Substitutions in a nanobody against a Bifidobacterium Gp53 family protein

This site on a Gp53 family protein from Bifidobacterium asks a binder to satisfy opposite charges while also covering nonpolar surface. Its helices present arginine and lysine along with aromatic rings, and a loop places a leucine directly before a run of aspartates.

Target sequence: MRIELTVDVPPAHWVTENGPHGSHWALSRKRRALKELGYLRCLNGARGVHMAKAHVTAYVQYPSNNRADPTNAGPTAKPIIDGFTWAGLWLDDDSAHVLGPDFRREQGTTGVKGLHRIRFVVEDASAVAVGREA

Starting nanobody (VHH) sequence: EVQLVESGGGLVQAGGSLRLSCAASGFSIRNSILTWYRQAPGKEREWVAAINQFLITDYADSVKGRFTISRDNSKNTVYLQMNSLKPEDTAVYYCNVKKLSLIEDDERYWGQGTQVTVSS

Here is the predicted structure of the unmutated complex.
Amino acid sequence: MRIELTVDVPPAHWVTENGPHGSHWALSRKRRALKELGYLRCLNGARGVHMAKAHVTAYVQYPSNNRADPTNAGPTAKPIIDGFTWAGLWLDDDSAHVLGPDFRREQGTTGVKGLHRIRFVVEDASAVAVGREA
Amino acid sequence: EVQLVESGGGLVQAGGSLRLSCAASGFSIRNSILTWYRQAPGKEREWVAAINQFLITDYADSVKGRFTISRDNSKNTVYLQMNSLKPEDTAVYYCNVKKLSLIEDDERYWGQGTQVTVSS
Repeated sequence: MRIELTVDVPPAHWVTENGPHGSHWALSRKRRALKELGYLRCLNGARGVHMAKAHVTAYVQYPSNNRADPTNAGPTAKPIIDGFTWAGLWLDDDSAHVLGPDFRREQGTTGVKGLHRIRFVVEDASAVAVGREA
Repeated sequence: EVQLVESGGGLVQAGGSLRLSCAASGFSIRNSILTWYRQAPGKEREWVAAINQFLITDYADSVKGRFTISRDNSKNTVYLQMNSLKPEDTAVYYCNVKKLSLIEDDERYWGQGTQVTVSS
């Protein structure tokens, strides 16, 4: 089974590790907004879907043709994925149930100033071992 | 403020049974993912079983069919029923709670563990 959940992230909610040294208060509000966005997107795009084991690839589309490494989307993607967990897409987002996210750069720009877009591709991973067995 | 207290461990013969309990205080487990881990001497901590807020469960292959995780939200407690115990099940068993919230960051809490020893 394979689903796609695409999330538009306005500039006010985009979080990077190398961003300004803002207050913990401001960062907490961004993470909360991102978690709500992930939750609602999952309910609208994958209502009633549950994956026993999943592999997640995050295709990150930037507002410009900069050279940003898509892994810098990690701080933004994490709370969105927490929203998927809250919606029940999987039992838990730990390594026993979720592989990834693997980050890839999406082709082209979003075409809207400051807007990022993340397309989460969620695939059944029942045939892929999670972690290493001793 | 938040406390997790495991109980029910002990010494048991191979083939026997034990029931572990993890009682939570300081918050409600209703919107939580509850997980049992174990750690044998000289080994890394191993995921064993989990139950989420929707009562969906999963088990490590090594314990499927022998162990059953359950929860009682009214007693704020998660359980692990362990049947057909083997010496390989000897470990310290830890309760882990992931408190889910839409308005705060999710937080994980650990108990101190309870020893299970299975002799042949």

All structures and binding outcomes here are computed, and none comes from an experiment. Residues are numbered sequentially along each chain, not by an antibody scheme. Each mutant is compared with the reference, the best design so far, which is initially the starting nanobody.

1. Binder Arg108, in CDR3, forms a salt bridge with target Asp92. Does binding go down after R108G? Prediction: Yes, it goes down. The mutant has no reliably modelled pose. Losing the charge pair may matter, or glycine may loosen the loop.

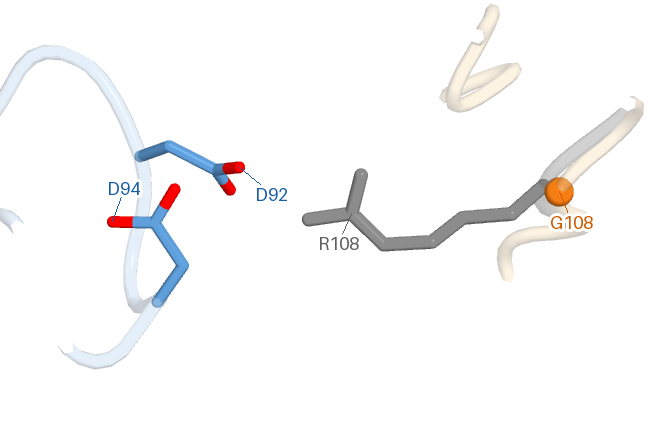
R108G beside target Asp92 and Asp94, with the old side chain in gray, the new residue in orange and the target's residues in blue. In every panel, a dashed line is a polar contact in that particular model; the text counts only contacts that most of the models share.

2. Binder Ser101, in CDR3, hydrogen-bonds through its backbone to target Lys35. Is S101F worse at binding than the reference? Prediction: Yes, far worse. No dependable complex emerges. Phenylalanine has the same backbone groups, so its bulk may be what disturbs the loop's fit.

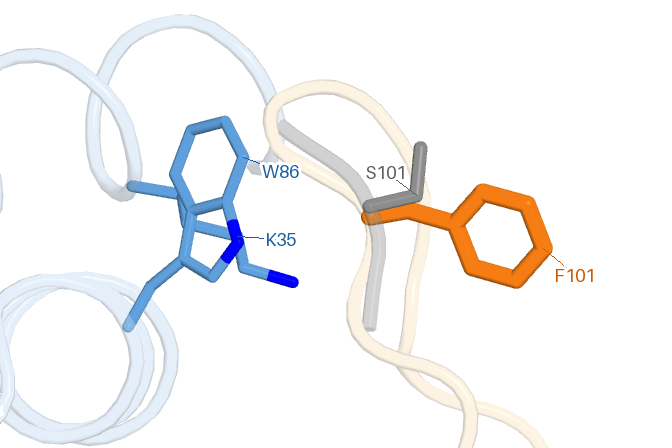
S101F with target Lys35 and Trp86.

3. Binder Asn52, in CDR2, rests against target Leu91. What is the consequence of N52L for binding? Prediction: Binding is reduced. The mutant's placement is uncertain. Pairing two leucines looks reasonable, but this position may need the compact, polar amide of asparagine.

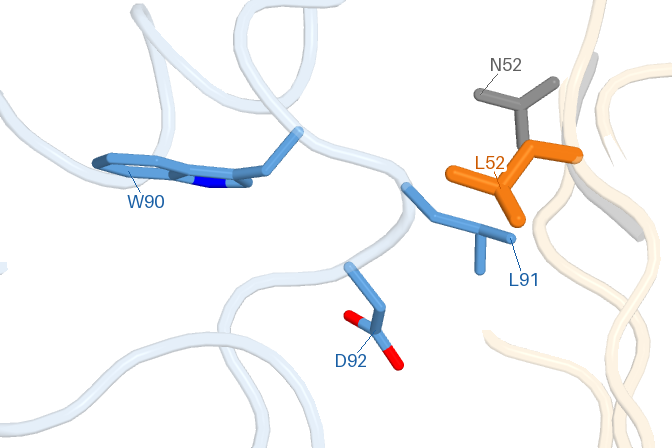
N52L, laid onto the reference pose, with target Trp90, Leu91 and Asp92.

4. Binder Leu102, in CDR3, nestles against target Lys35, Tyr39 and Trp86. How does affinity change with L102Y? Prediction: Affinity falls. The new contacts cannot be assigned with confidence. A long, flat tyrosine probably fits among these helical residues less well than a branched leucine.

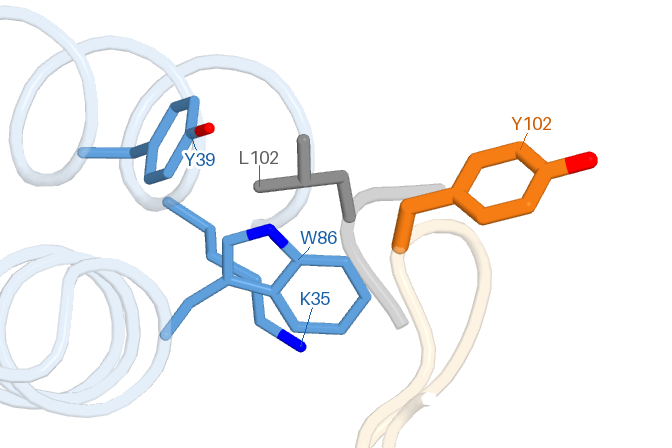
L102Y with target Lys35, Tyr39 and Trp86.

5. Binder Ile33, in CDR1, touches target Leu91 and Asp92. Does the nanobody bind better with I33F? Prediction: No, far worse. It finds no convincing pose. Both side chains are nonpolar, which points to the ring's size or shape as the difficulty.

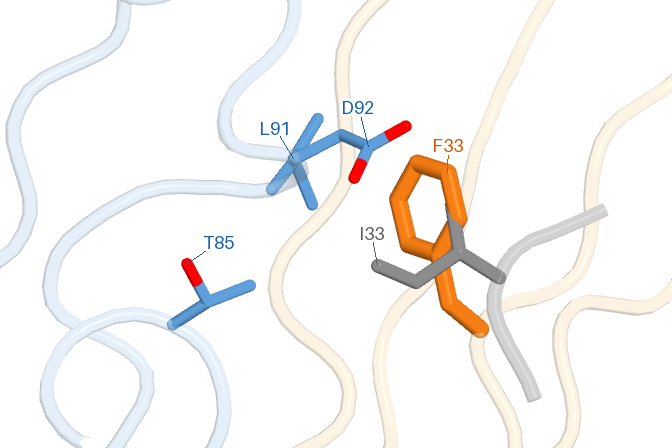
I33F with target Thr85, Leu91 and Asp92.

6. Binder Leu100, in CDR3, lies against target Trp86. Does binding drop after L100Y? Prediction: Yes, it drops. The bound arrangement is unresolved. Aromatic rings can stack, but tyrosine may lack the room or the angle to do so here.

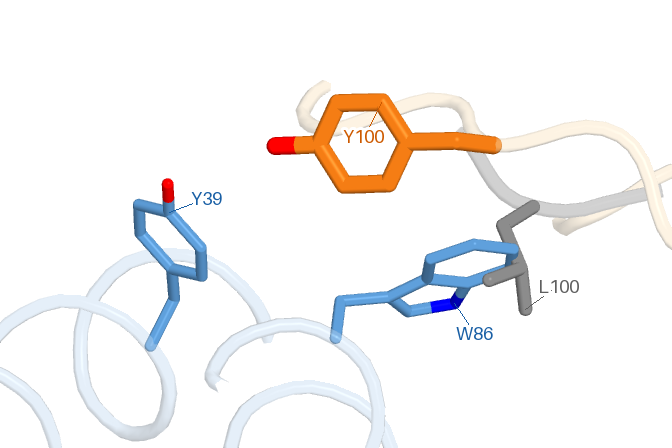
L100Y with target Tyr39 and Trp86.

7. The reference still has Asn52 against target Leu91. Is N52F a poorer binder than the reference? Prediction: Yes, much poorer. No trustworthy pose results. The loss is larger than with leucine, suggesting that added bulk compounds the cost of removing the amide.

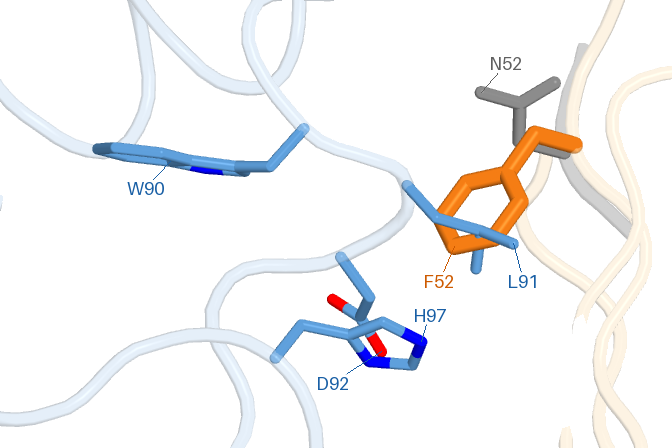
N52F, laid onto the reference pose, with target Trp90, Leu91, Asp92 and His97.

8. Binder Phe54, in CDR2, covers target Ala87 and Gly88. What does F54I do to binding? Prediction: Binding is essentially unaltered, and the reference keeps Phe54. Ile54 touches Gly88 but no longer Ala87, so an aromatic ring seems dispensable over these small residues.

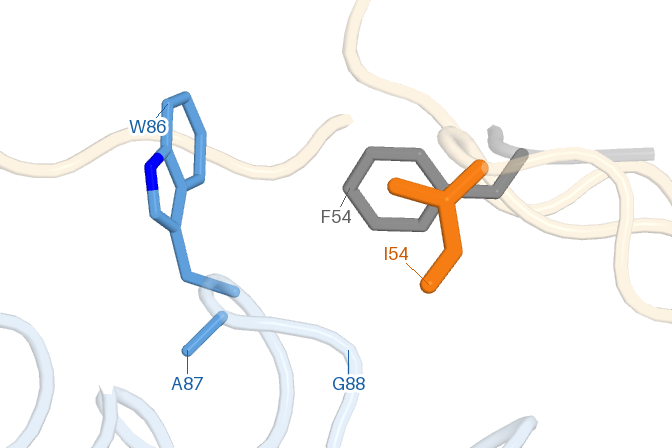
F54I with target Trp86, Ala87 and Gly88.

9. N52H puts a polar ring where binder Asn52 meets target Leu91. What happens to affinity? Prediction: It falls steeply. The mutant cannot be placed reliably. Histidine can form hydrogen bonds, so polarity alone appears insufficient, and the position probably depends on asparagine's size and geometry.

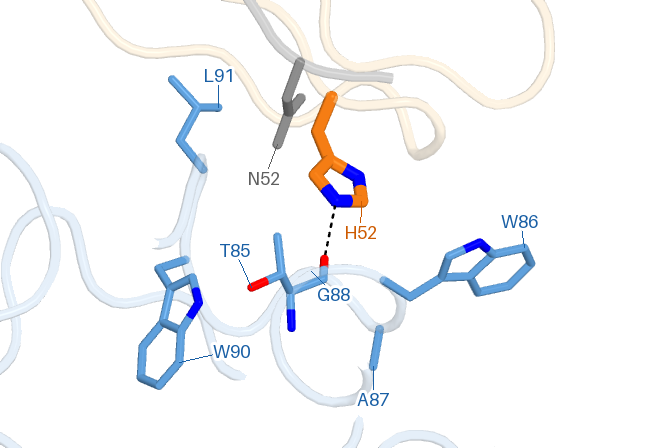
N52H with target Trp86, Trp90, Leu91 and their neighbours.

10. Binder Ala50, in CDR2, touches target Leu91. Is binding better with A50K? Prediction: Yes, far better, and this mutant becomes the reference. Lys50 lies along target Leu91, Asp92 and His97 and forms salt bridges with Asp92 and Asp94. Its hydrocarbon stem and charged tip probably suit the loop's nonpolar and acidic parts at once. Elsewhere in the binder, Ile56 gains contact with Leu91, Ile33 loses it, and Arg108 gives up its salt bridge to Asp92.

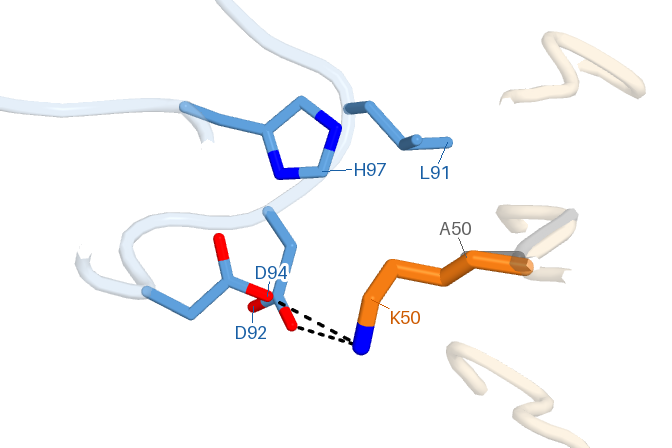
A50K with target Leu91, Asp92, Asp94 and His97.

11. Binder Lys50 now pairs with target Asp92 and Asp94 and touches Leu91 and His97. Does binding go down after K50N? Prediction: Yes, sharply. There is no dependable pose to inspect, but a short, neutral asparagine cannot make salt bridges, which likely accounts for the loss.

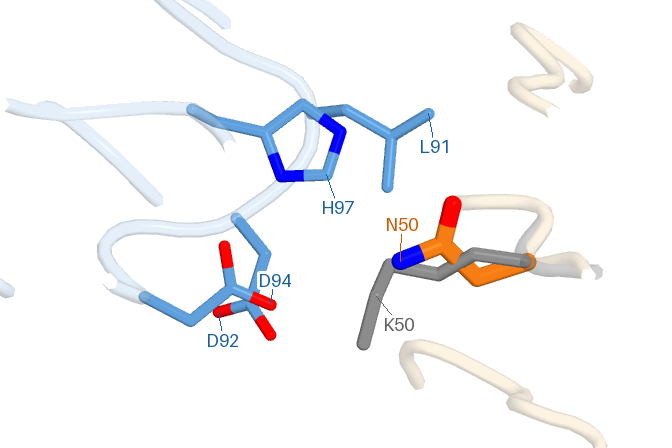
K50N with target Leu91, Asp92, Asp94 and His97.

12. In this reference, binder Ile33 touches target Asp92. Is I33N worse at binding? Prediction: Yes, far worse. The complex is too uncertain to give contacts. Taken with I33F, this suggests a need for a nonpolar side chain of moderate size, perhaps to support the neighbouring binder loops.

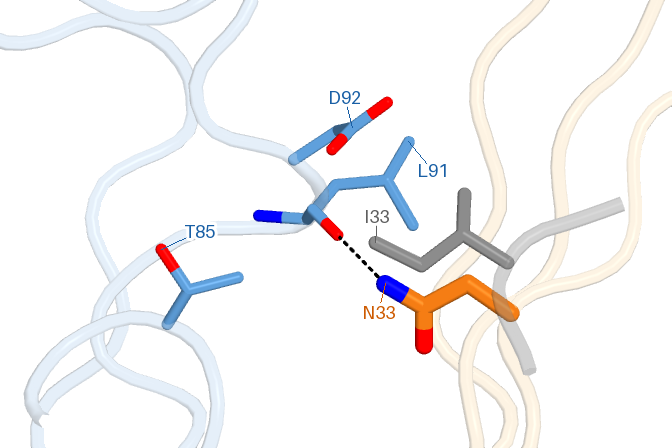
I33N with target Thr85, Leu91 and Asp92.

13. Binder Phe54 still sits over target Ala87 and Gly88. What is the consequence of F54Y for binding? Prediction: Binding is about the same, and the substitution is not kept. Tyr54 retains these contacts and adds a hydrogen bond to the backbone of target Trp86, while binder Ile56 loses contact with target Leu91. The changes may cancel, or the new bond may merely replace one to water.

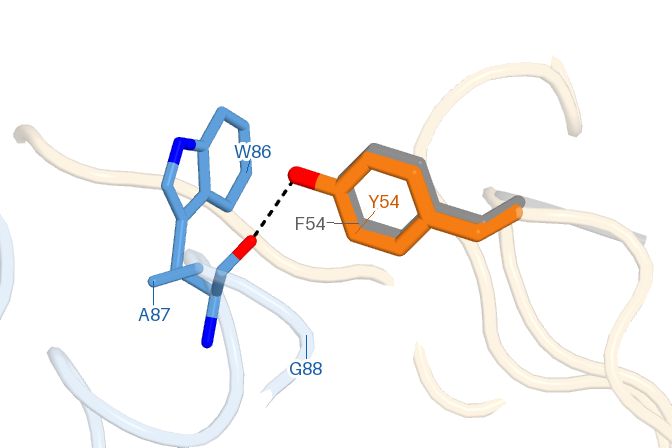
F54Y with target Trp86, Ala87 and Gly88.

14. In the reference, binder Gln53 of CDR2 hydrogen-bonds to the backbone of target Thr85 and Trp86. How does affinity change with Q53R? Prediction: Affinity rises, and this mutant becomes the reference. Arg53 loses the bond to Thr85, keeps the one to Trp86 and also leans against that tryptophan. The added packing from its long side chain plausibly supplies the gain.

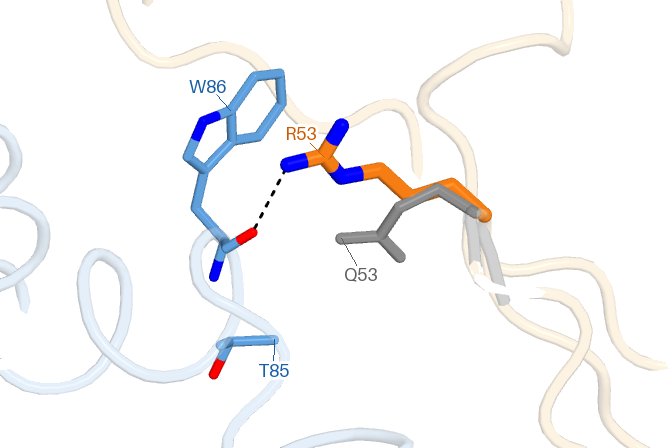
Q53R with target Thr85 and Trp86.

15. Binder Lys50 still bridges target Asp92 and Asp94 while lying along Leu91, Asp92 and His97. Does the nanobody bind better with K50R? Prediction: No, far worse. Arg50 keeps the salt bridges and the contacts with Leu91 and His97, losing only the packing against Asp92. That hardly explains so large a loss, though the broad guanidinium group may fit less well than lysine's compact tip.

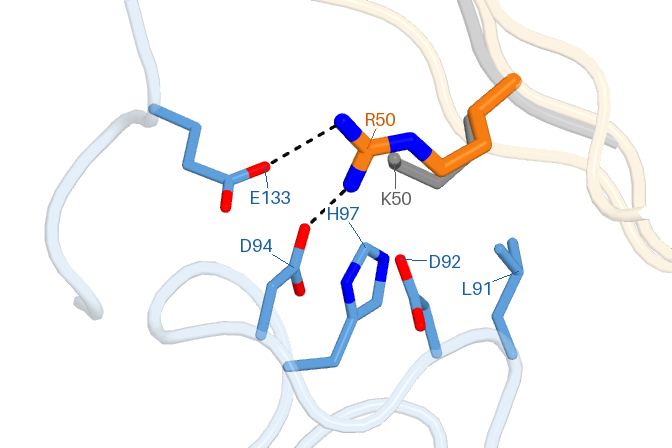
K50R with target Leu91, Asp92, Asp94, His97 and Glu133.

16. K50E reverses the charge that binder Lys50 offers target Asp92 and Asp94. Does binding decline? Prediction: Yes, greatly. Glu50 touches target Leu91 and Asp92 but brings negative charge close to both aspartates, which probably repel it. Binder Arg108 regains its salt bridge to Asp92 without making up the loss.

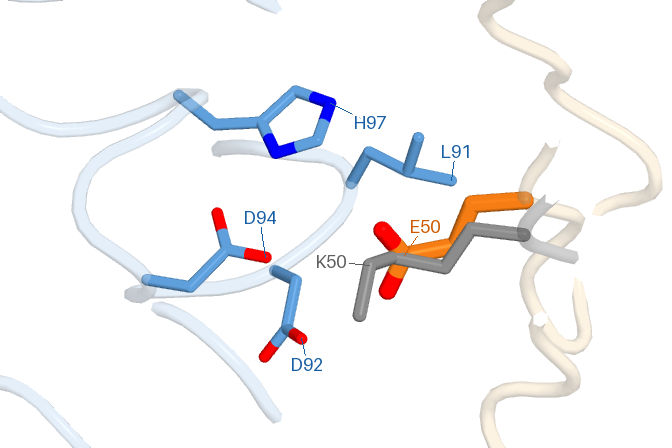
K50E with target Leu91, Asp92, Asp94 and His97.

17. K50A restores the starting alanine in place of the binder lysine paired with target Asp92 and Asp94, leaving Arg53 present. Is this mutant worse at binding than the reference? Prediction: Yes, far worse. Ala50 touches only target Leu91. Binder Ile33 returns to Leu91 and binder Arg108 to Asp92, but these contacts appear to be a poor exchange for those of lysine.

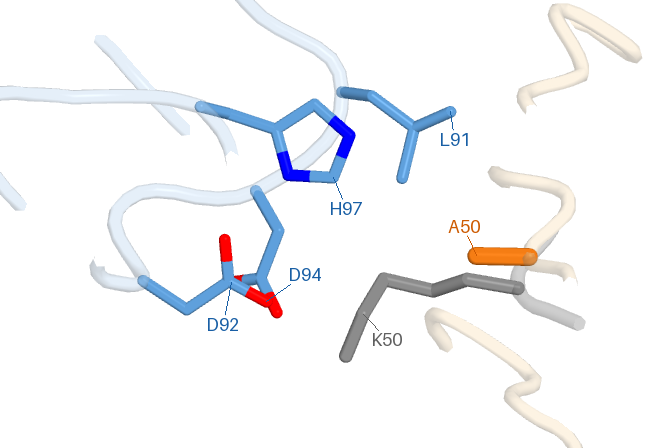
K50A with target Leu91, Asp92, Asp94 and His97.

18. Binder Arg53 rests on target Trp86 and hydrogen-bonds to its backbone. What does R53V do to binding? Prediction: Binding is greatly reduced. Val53 makes no lasting contact with the target. Valine lacks the reach and the hydrogen-bonding side chain of both glutamine and arginine, which is the likely cause.

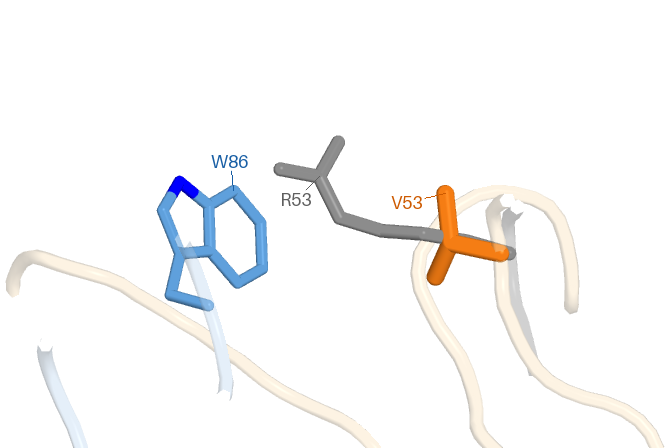
R53V with target Trp86.

The best design overall is A50K+Q53R. It is predicted to bind far better than the starting nanobody, and its interface is modelled with confidence.

Final sequence: EVQLVESGGGLVQAGGSLRLSCAASGFSIRNSILTWYRQAPGKEREWVAKINRFLITDYADSVKGRFTISRDNSKNTVYLQMNSLKPEDTAVYYCNVKKLSLIEDDERYWGQGTQVTVSS

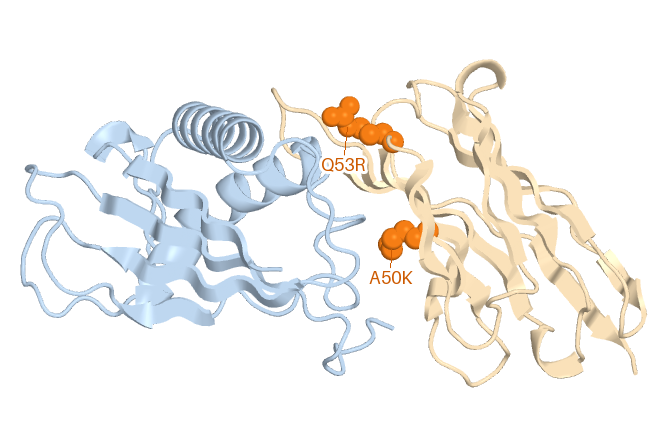
The whole final complex, with the target in pale blue, the binder in pale orange and the side chains of A50K+Q53R as orange spheres.

Against the target's acidic loop, the predictions favor lysine at binder position 50, where it crosses Leu91 and pairs with Asp92 and Asp94. Positive charge alone seems insufficient, since arginine fares far worse, as do alanine, asparagine and glutamate. At binder position 53 they favor a long hydrogen-bond donor that reaches target Trp86, with arginine the best of those tried.

Around these positions, the predictions favor keeping the binder's compact Asn52, aliphatic Ile33, Leu100 and Leu102, and small Ser101. Aromatic replacements are disfavored at all of them, as are leucine at 52, asparagine at 33 and, in the starting design, glycine at 108. Position 54 is more tolerant, with isoleucine and tyrosine each comparable to phenylalanine.

The modelled interface also pairs binder Lys98 with target Asp92 and Asp93, binder Asp105 and Asp106 with target Arg31 and Lys35 respectively, and binder Trp47 and Asp58 with target His97. No mutant tests these positions, so their contributions remain open.